# Side-chain recognition between a minibinder and a bacterial prolyl isomerase

An arginine projected from a strand of the target, a bacterial peptidyl-prolyl cis-trans isomerase, placing a positive charge beside a cluster of hydrophobic side chains. Helical and loop residues completed the site, which faced a 77-residue minibinder.

Target sequence: MSAVRIEMQIEQSGDEWGRIVLELDEEAAPETVKNFLAYVDDGFFDGTIFHRVIPNFMIQGGGYTSVNEYKSEGLRPPIRNEAANGLKNERGTIAMARTSDPHSATSQFFINVADNAMLDHPGHDNWGYAVFGRVVEGMDVVDRIKDVETQPNPQMGENSQPVNPPRIKKAARVS

Starting binder sequence: MSLEEQLLEIIRSLFADEDVSHKKVAKGLSKFFKENGLSLKDAKSIYLLYIFASEGLNKEENKKELEEIVRSFFKNR

This is the structural model for those sequences.
Amino acid sequence: MSAVRIEMQIEQSGDEWGRIVLELDEEAAPETVKNFLAYVDDGFFDGTIFHRVIPNFMIQGGGYTSVNEYKSEGLRPPIRNEAANGLKNERGTIAMARTSDPHSATSQFFINVADNAMLDHPGHDNWGYAVFGRVVEGMDVVDRIKDVETQPNPQMGENSQPVNPPRIKKAARVS
Amino acid sequence: MSLEEQLLEIIRSLFADEDVSHKKVAKGLSKFFKENGLSLKDAKSIYLLYIFASEGLNKEENKKELEEIVRSFFKNR
């Protein structure tokens, strides 16, 4: 089985936290992995933050350069949802964030920090959320991100907005 | 009136309040599930899915999303 590995170097205000290494499942999620690698190769994730953090649920990133600055330049078209691939939203897996349209994922992703079976296909909308890989190194870095100080966001007071968001300094293929 | 219809009525009442918040939704779900002998794990799952699917949505869209999740939950039970 061919496995692709990506590292994300994580920092907060210039303080290096270490790396997260992802192993992506090209066989289970070919279009999702192709899309994710395109963003990695474009350098799209460099400088983006984890902008939404819920410590008993997931950490989400890959779409904002600050809590109020959405990164639209360089976005690729949305991809089809591959959630029916049999991979489950278990702790340590990576999946695509999306809108209420199941086929709307672009760059944003989340890492499950708990087992989130309610996100699995077929879910409430006959689709669920498409897992496409897992953390193979740096789950301690993920756990550090999930525990950052948060504040309520402007929308309905969800306590998920990091006060000082951790940042992807660089995302790259592991060679 | 079915449990589904009762919960949908509660959701509509919660969202009619100007002060509705994710916290109040969580409390309403938990209270309903507890009072009716339903699993609190299921209430938590509905809540987490709701807040996750609601990112970037306005209040009316949030209400509709939660109603859809609730209908789906009861359809399979």
């Amino acid at each position: 089985m061919s496995a692709v590995r990506i590292e994300m170097q994580i920092e907060q205000s210039g303080d290096e936290w270490g790396r997260i290494v992802l192993e992506l499942d090209e066989e289970a999620a070919p279009e999702t992995v192709k899309n994710f690698l395109a963003y990695v190769d474009d350098g799209f994730f460099d400088g983006t933050i984890f902008h939404r953090v819920i410590p008993n649920f997931m950490i989400q990133g890959g779409g904002y350069t600050s809590v109020n600055e959405y990164k639209s330049e360089g976005l690729r078209p949305p991809i089809r949802n591959e959630a029916a691939n049999g991979l489950k939203n278990e702790r340590g897996t990576i999946a695509m964030a999306r809108t209420s349209d199941p086929h709307s994922a672009t760059s944003q992703f989340f890492i499950n920090v708990a087992d989130n079976a309610m996100l699995d296909h077929p879910g409430h909308d006959n689709w669920g959320y498409a897992v496409f890989g897992r953390v193979v190194e740096g789950m301690d870095v993920v756990d550090r991100i999930k525990d950052v100080e948060t504040q309520p966001n402007p929308q309905m007071g969800e306590n998920s907005q990091p006060v000082n968001p951790p940042r992807i300094k660089k995302a790259a293929r592991v060679s | 009136m079915s449990l589904e219809e009762q919960l949908l009525e509660i959701i509509r009442s919660l969202f009619a309040d100007e002060d509705v918040s994710h916290k109040k939704v969580a409390k309403g779900l938990s209270k309903f599930f507890k009072e009716n002998g339903l699993s609190l794990k299921d209430a938590k799952s509905i809540y987490l899915l709701y807040i996750f699917a609601s990112e970037g949505l306005n209040k009316e869209e949030n209400k509709k999303e939660l109603e859809e999740i609730v209908r789906s939950f009861f359809k399979n039970r």

All structures and binding outcomes described here came from computation, and none was measured. Each mutant was made from the best binder so far, called the template, and compared with it.

## 1. Phenylalanine 52 to isoleucine

Changing phenylalanine 52 to isoleucine caused a large predicted loss in binding. From the binder's third helix, Phe52 had reached into a pocket formed by the target's Phe57, Met58, Phe110, Leu119 and Tyr129. The mutant could not be placed reliably on the target. Isoleucine is also hydrophobic, but its shorter side chain, branched near the backbone, probably fitted the pocket poorly.

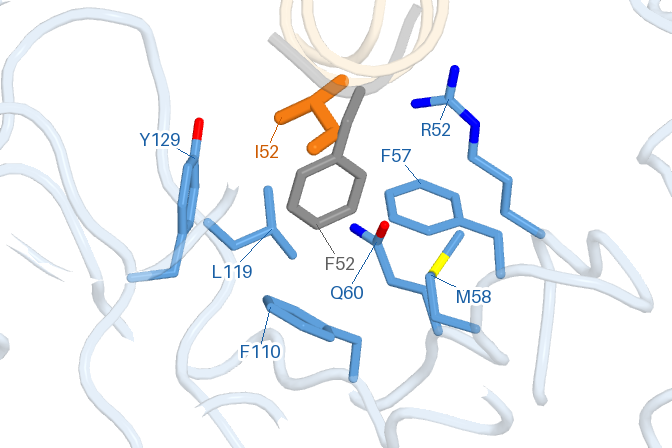
Phenylalanine 52 (gray) to isoleucine (orange), with target residues including Phe57, Met58, Phe110 and Tyr129 in blue. These views use one predicted model apiece and draw its polar contacts as dashes; the description keeps to bonds found in a majority of the models.

## 2. Leucine 49 to lysine

The leucine 49 to lysine mutant was expected to be a weaker binder. Leu49, also in the third helix, had lain against the target's Met118 and His124, whereas lysine kept only Met118. The binder's Phe15 gained a contact with target Met156, but this apparently did not make up for losing a nonpolar bridge between two target residues.

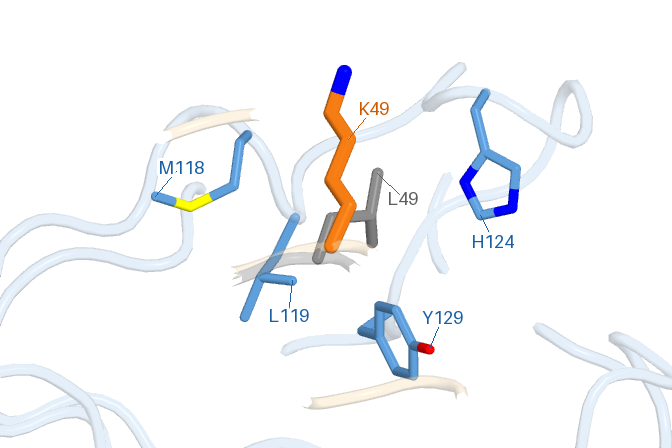
Leucine 49 to lysine, beside target Met118, Leu119, His124 and Tyr129.

## 3. Isoleucine 69 to histidine

Isoleucine 69 to histidine gave a large predicted loss. Ile69, in the binder's fourth helix, had rested on the target's loop residue His124, and the mutant had no dependable binding geometry. A rigid, polar ring may have been a poor substitute for the aliphatic surface that had covered this histidine.

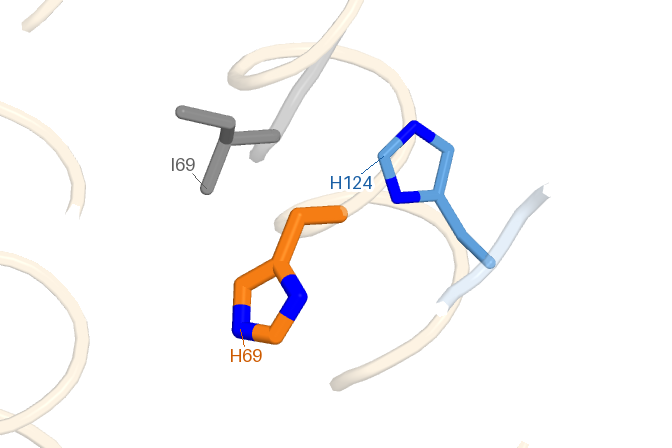
Isoleucine 69 to histidine, next to target His124.

## 4. Alanine 53 to tryptophan

With alanine 53 changed to tryptophan, the design was expected to bind much more weakly. Ala53, in the binder's third helix, had only grazed target Tyr129. No convincing complex emerged for the mutant, so any explanation was tentative, but there may have been too little room for an indole beside the occupied pocket.

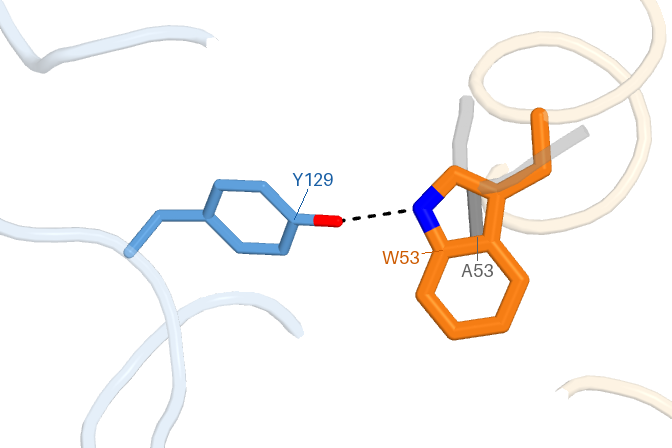
Alanine 53 to tryptophan, near target Tyr129.

## 5. Tyrosine 50 to phenylalanine and glutamate 55 to isoleucine

Together, tyrosine 50 to phenylalanine and glutamate 55 to isoleucine produced a large predicted loss. The binder's Tyr50, in the third helix, had lightly touched target Met156. Glu55, in the following loop, had formed a salt bridge with target Arg52 and a hydrogen bond to target Gln60. The mutant's placement was uncertain. Removal of the carboxylate was a plausible cause, although the two changes could not be separated.

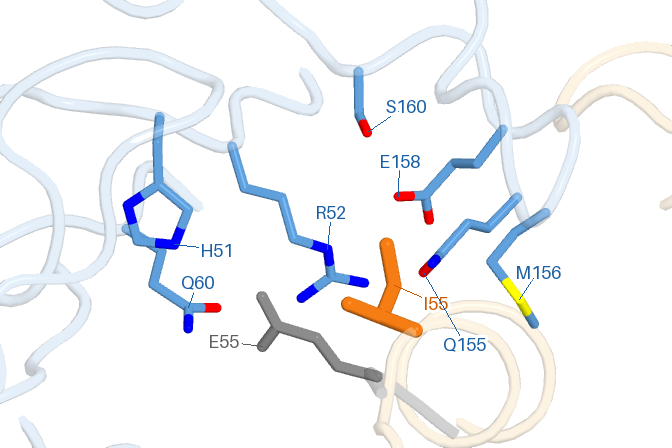
Glutamate 55 to isoleucine, with target residues including Arg52, Gln60 and Met156.

## 6. Serine 45 to valine and isoleucine 51 to glutamate

The mutant combining serine 45 to valine with isoleucine 51 to glutamate was expected to be a far weaker binder. In the third helix, Ser45 had brushed target Met118, and the backbone of Ile51 had hydrogen-bonded to target Arg52. Glutamate could in principle keep that bond, yet no reliable complex was obtained. Repulsion from the target's nearby Glu158 may have contributed, as may valine's poor fit to helices.

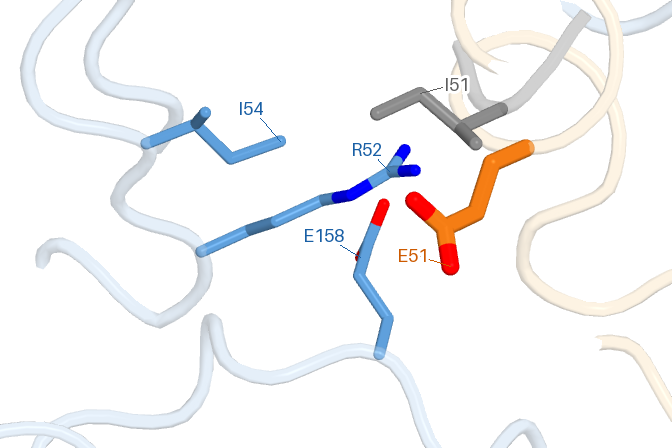
Isoleucine 51 to glutamate, among target Arg52, Ile54 and Glu158.

## 7. Leucine 48 to lysine

Changing leucine 48 to lysine led to a large predicted loss. This third-helix leucine had covered the target's Phe57 and Met118, and the mutant lacked a well-defined position on the target. Burying a charged amine against those nonpolar groups would probably have cost it water without supplying a partner.

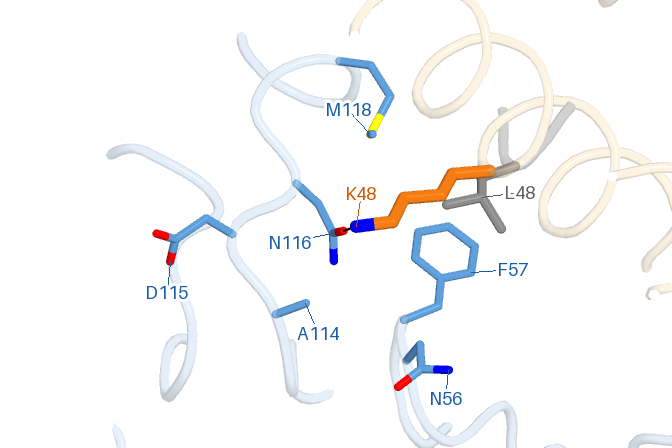
Leucine 48 to lysine, with target residues including Asn56, Phe57 and Met118.

## 8. Serine 45 to aspartate

Serine 45 to aspartate brought a predicted gain, and this mutant became the template. Where serine had scarcely reached target Met118 from the third helix, aspartate lay against it. No new salt bridge or hydrogen bond appeared, so closer packing was a possible explanation, while the role of the charge remained unclear.

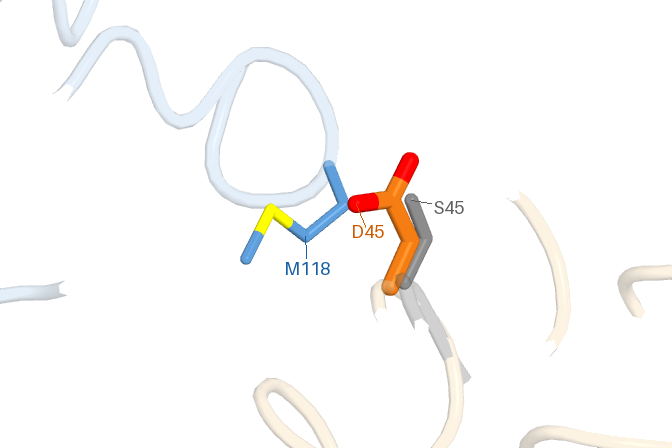
Serine 45 to aspartate, beside target Met118.

## 9. Phenylalanine 52 to glutamate

The change of phenylalanine 52 to glutamate was expected to weaken binding greatly. The ring had occupied the target's hydrophobic pocket, and with glutamate no trustworthy arrangement was found. The cost of burying a carboxylate among aromatic and aliphatic groups was the likely reason.

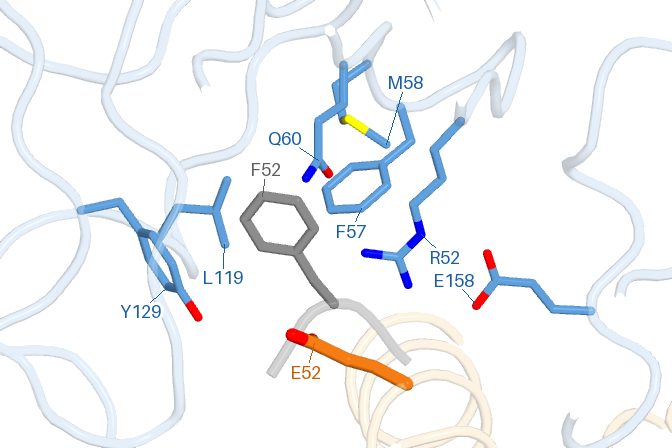
Phenylalanine 52 to glutamate, superimposed on the template's pose, with target residues including Arg52, Phe57, Leu119 and Tyr129.

## 10. Asparagine 62 to arginine

The asparagine 62 to arginine mutant was expected to be a stronger binder and replaced the template, keeping Asp45. In the fourth helix, Asn62 had made only glancing contact with the target's Gln155 and Met156. The longer arginine settled against Met156, and binder Leu57 met target Ser100.

In exchange, binder His22 lost its backbone hydrogen bond with Met156. Binder Glu55 lost its packing against target Arg52 and its bond to target Gln60, although the salt bridge survived. Arginine's reach may have helped, but these mixed contacts did not fully explain the gain.

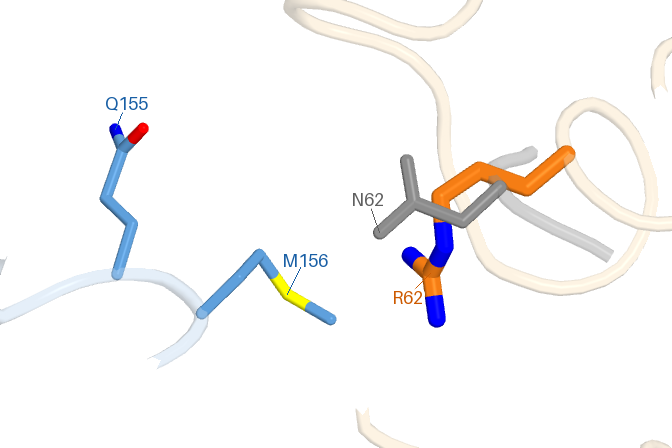
Asparagine 62 to arginine, near target Gln155 and Met156.

## 11. Phenylalanine 52 to methionine

Phenylalanine 52 to methionine left predicted binding essentially unchanged, and the template kept phenylalanine. Methionine retained the target's Phe57, Phe110, Leu119 and Tyr129 as partners, missing only Met58. Its long, flexible, nonpolar chain apparently followed the pocket in a way that isoleucine could not, suggesting that reach and shape mattered more than aromaticity.

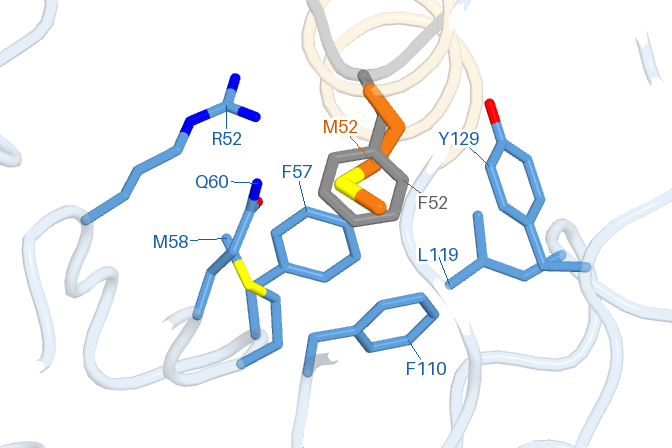
Phenylalanine 52 to methionine, among target residues including Phe57, Met58, Phe110 and Leu119.

## 12. Histidine 22 to threonine and glutamate 68 to methionine

Histidine 22 to threonine, paired with glutamate 68 to methionine, yielded a predicted gain, and both changes entered the template. His22, in the second helix, had leaned on target Met156. Threonine kept that contact and added a hydrogen bond to the Met156 backbone. In the fourth helix, Glu68 had by now only skimmed target His124, whereas methionine lay against both His124 and Asp125.

The binder's Tyr50 and Ser54 also closed onto Met156, and its Gly56 backbone hydrogen-bonded to target Gln155. Two target loops thus seemed better held, but neither change could be credited alone.

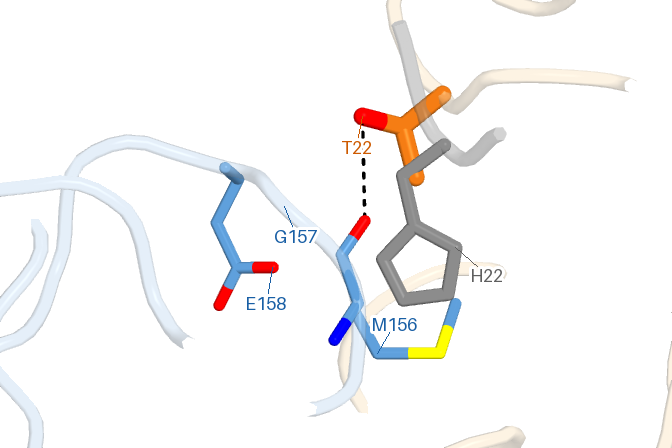
Histidine 22 to threonine, beside target Met156, Gly157 and Glu158.

## 13. Threonine 22 to tyrosine

Changing threonine 22 to tyrosine resulted in a predicted loss. Tyrosine still touched target Met156 but made no hydrogen bond to its backbone. The contacts that binder Tyr50, Ser54 and Gly56 had just gained also disappeared. The bulky ring probably put its hydroxyl out of position and kept the target loop from seating closely.

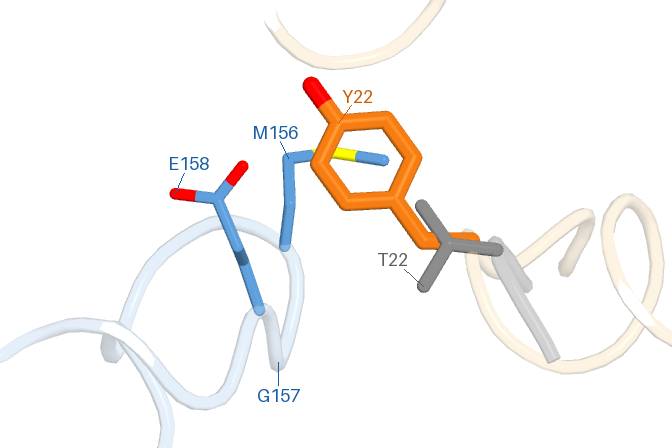
Threonine 22 to tyrosine, with target Met156, Gly157 and Glu158.

## 14. Threonine 22 to tyrosine and glutamate 55 to tyrosine

With threonine 22 changed to tyrosine and glutamate 55 to tyrosine, the mutant was expected to be a weaker binder. Tyr22 touched the target's Met156 and Glu158, but the threonine hydrogen bond was again lost, along with the same contacts from binder Tyr50, Ser54 and Gly56. Tyr55 rested against target Arg52 in place of the salt bridge. Because Tyr22 was already unfavorable alone, the effect of Tyr55 remained unresolved.

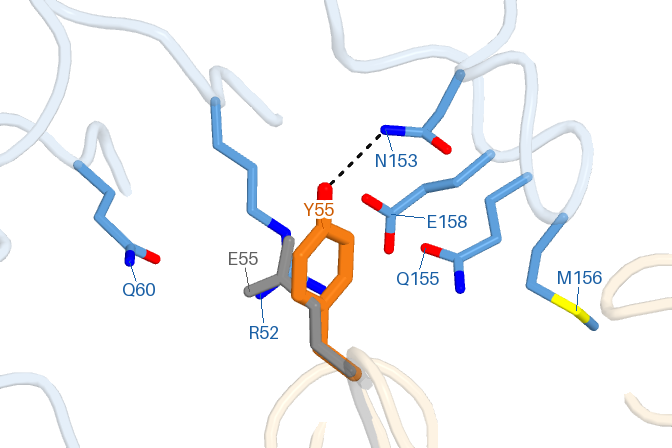
Glutamate 55 to tyrosine, with target residues including Arg52, Gln60 and Gln155.

## 15. Leucine 57 to lysine

Leucine 57 to lysine registered a predicted loss. In this template, the binder's loop residue Leu57 made only marginal contact with target Ser100, and lysine did likewise. The contacts did not explain the result.

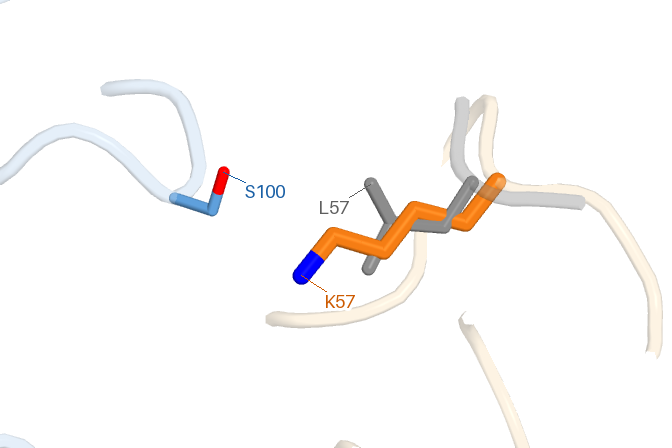
Leucine 57 to lysine, near target Ser100.

## 16. Threonine 22 to lysine

The threonine 22 to lysine mutant was expected to bind more weakly. Lysine touched target Gly157, giving up both the packing and the hydrogen bond that threonine had made with Met156. Binder Gly56 lost its bond to target Gln155, and binder Arg62 its packing against Met156. As with tyrosine, a longer side chain seemed to disturb the fit along this loop.

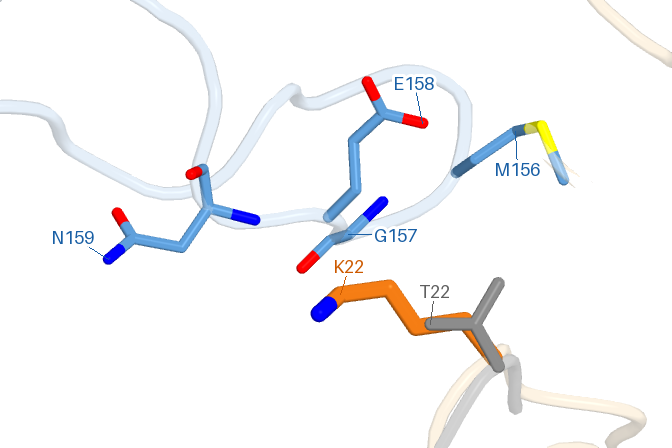
Threonine 22 to lysine, alongside target Met156, Gly157, Glu158 and Asn159.

## 17. Phenylalanine 52 to asparagine

Phenylalanine 52 to asparagine gave a predicted loss. Asparagine reached the target's Phe57, Leu119 and Tyr129, but no longer Met58 or Phe110. Small and polar, it probably filled the pocket incompletely, while avoiding glutamate's charge and isoleucine's branching near the backbone.

Other binder contacts shifted too. Thr22 bonded to target Met156 through its backbone instead of its side chain, and Tyr50 lost its packing there. Binder Ile51 exchanged target Glu158 for Phe57, and binder Glu55 gained a hydrogen bond to target His51.

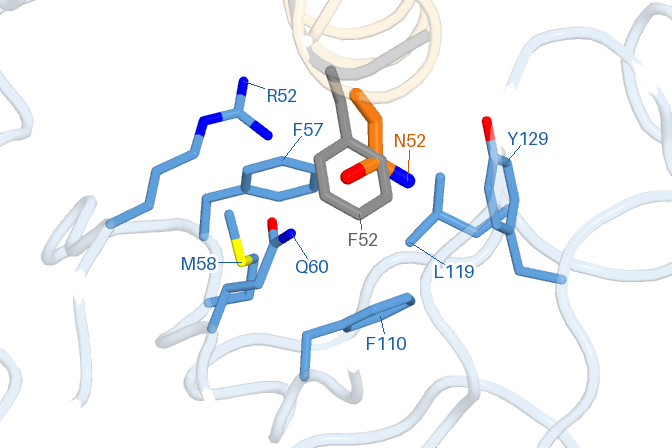
Phenylalanine 52 to asparagine, among target residues including Phe57, Met58, Phe110 and Tyr129.

## The resulting design

Mutant 12 was the best overall and was expected to be a much stronger binder than the starting design, with a confidently modelled interface. It carried histidine 22 to threonine, serine 45 to aspartate, asparagine 62 to arginine and glutamate 68 to methionine.

Final binder sequence: MSLEEQLLEIIRSLFADEDVSTKKVAKGLSKFFKENGLSLKDAKDIYLLYIFASEGLNKEERKKELEMIVRSFFKNR

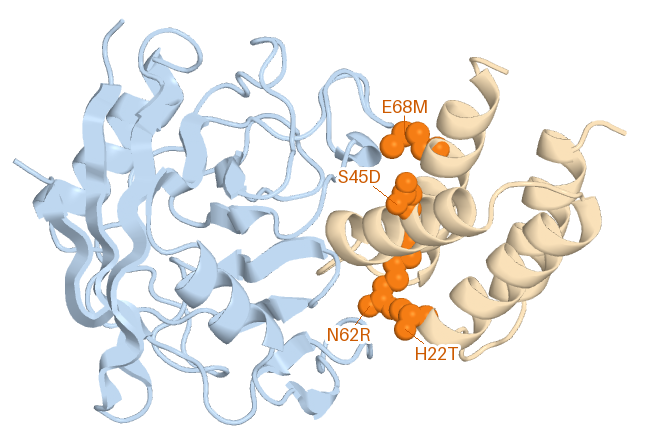
The final complex, with the target in pale blue, the binder in pale orange and side chains that differ from the start as orange spheres.

## What the target asked of a binder

The predictions favored a nonpolar center on the binder's third helix. Position 52 needed a hydrophobic side chain with enough reach for the pocket, either phenylalanine or methionine. Leucines at 48 and 49 covered the target's Phe57, Met118 and His124, while isoleucine at 69 met His124 from the fourth helix.

Around this center, the predictions favored aspartate at 45 against target Met118 and arginine at 62 against target Met156, where the final model also showed it bonding to the Gln155 backbone. A small hydrogen-bonding threonine at 22 was favored together with methionine at 68. Glutamate at 55 supplied a salt bridge to target Arg52, although its contribution was never isolated.

The changes to avoid, by the same predictions, were charges in the nonpolar center (lysine at 48 or 49, glutamate at 52), isoleucine or asparagine at 52, tryptophan at 53, lysine at 57, histidine at 69, and tyrosine or lysine at 22. Modelled binding was best when the hydrophobic center stayed intact and the surrounding side chains fitted closely against the target's loops.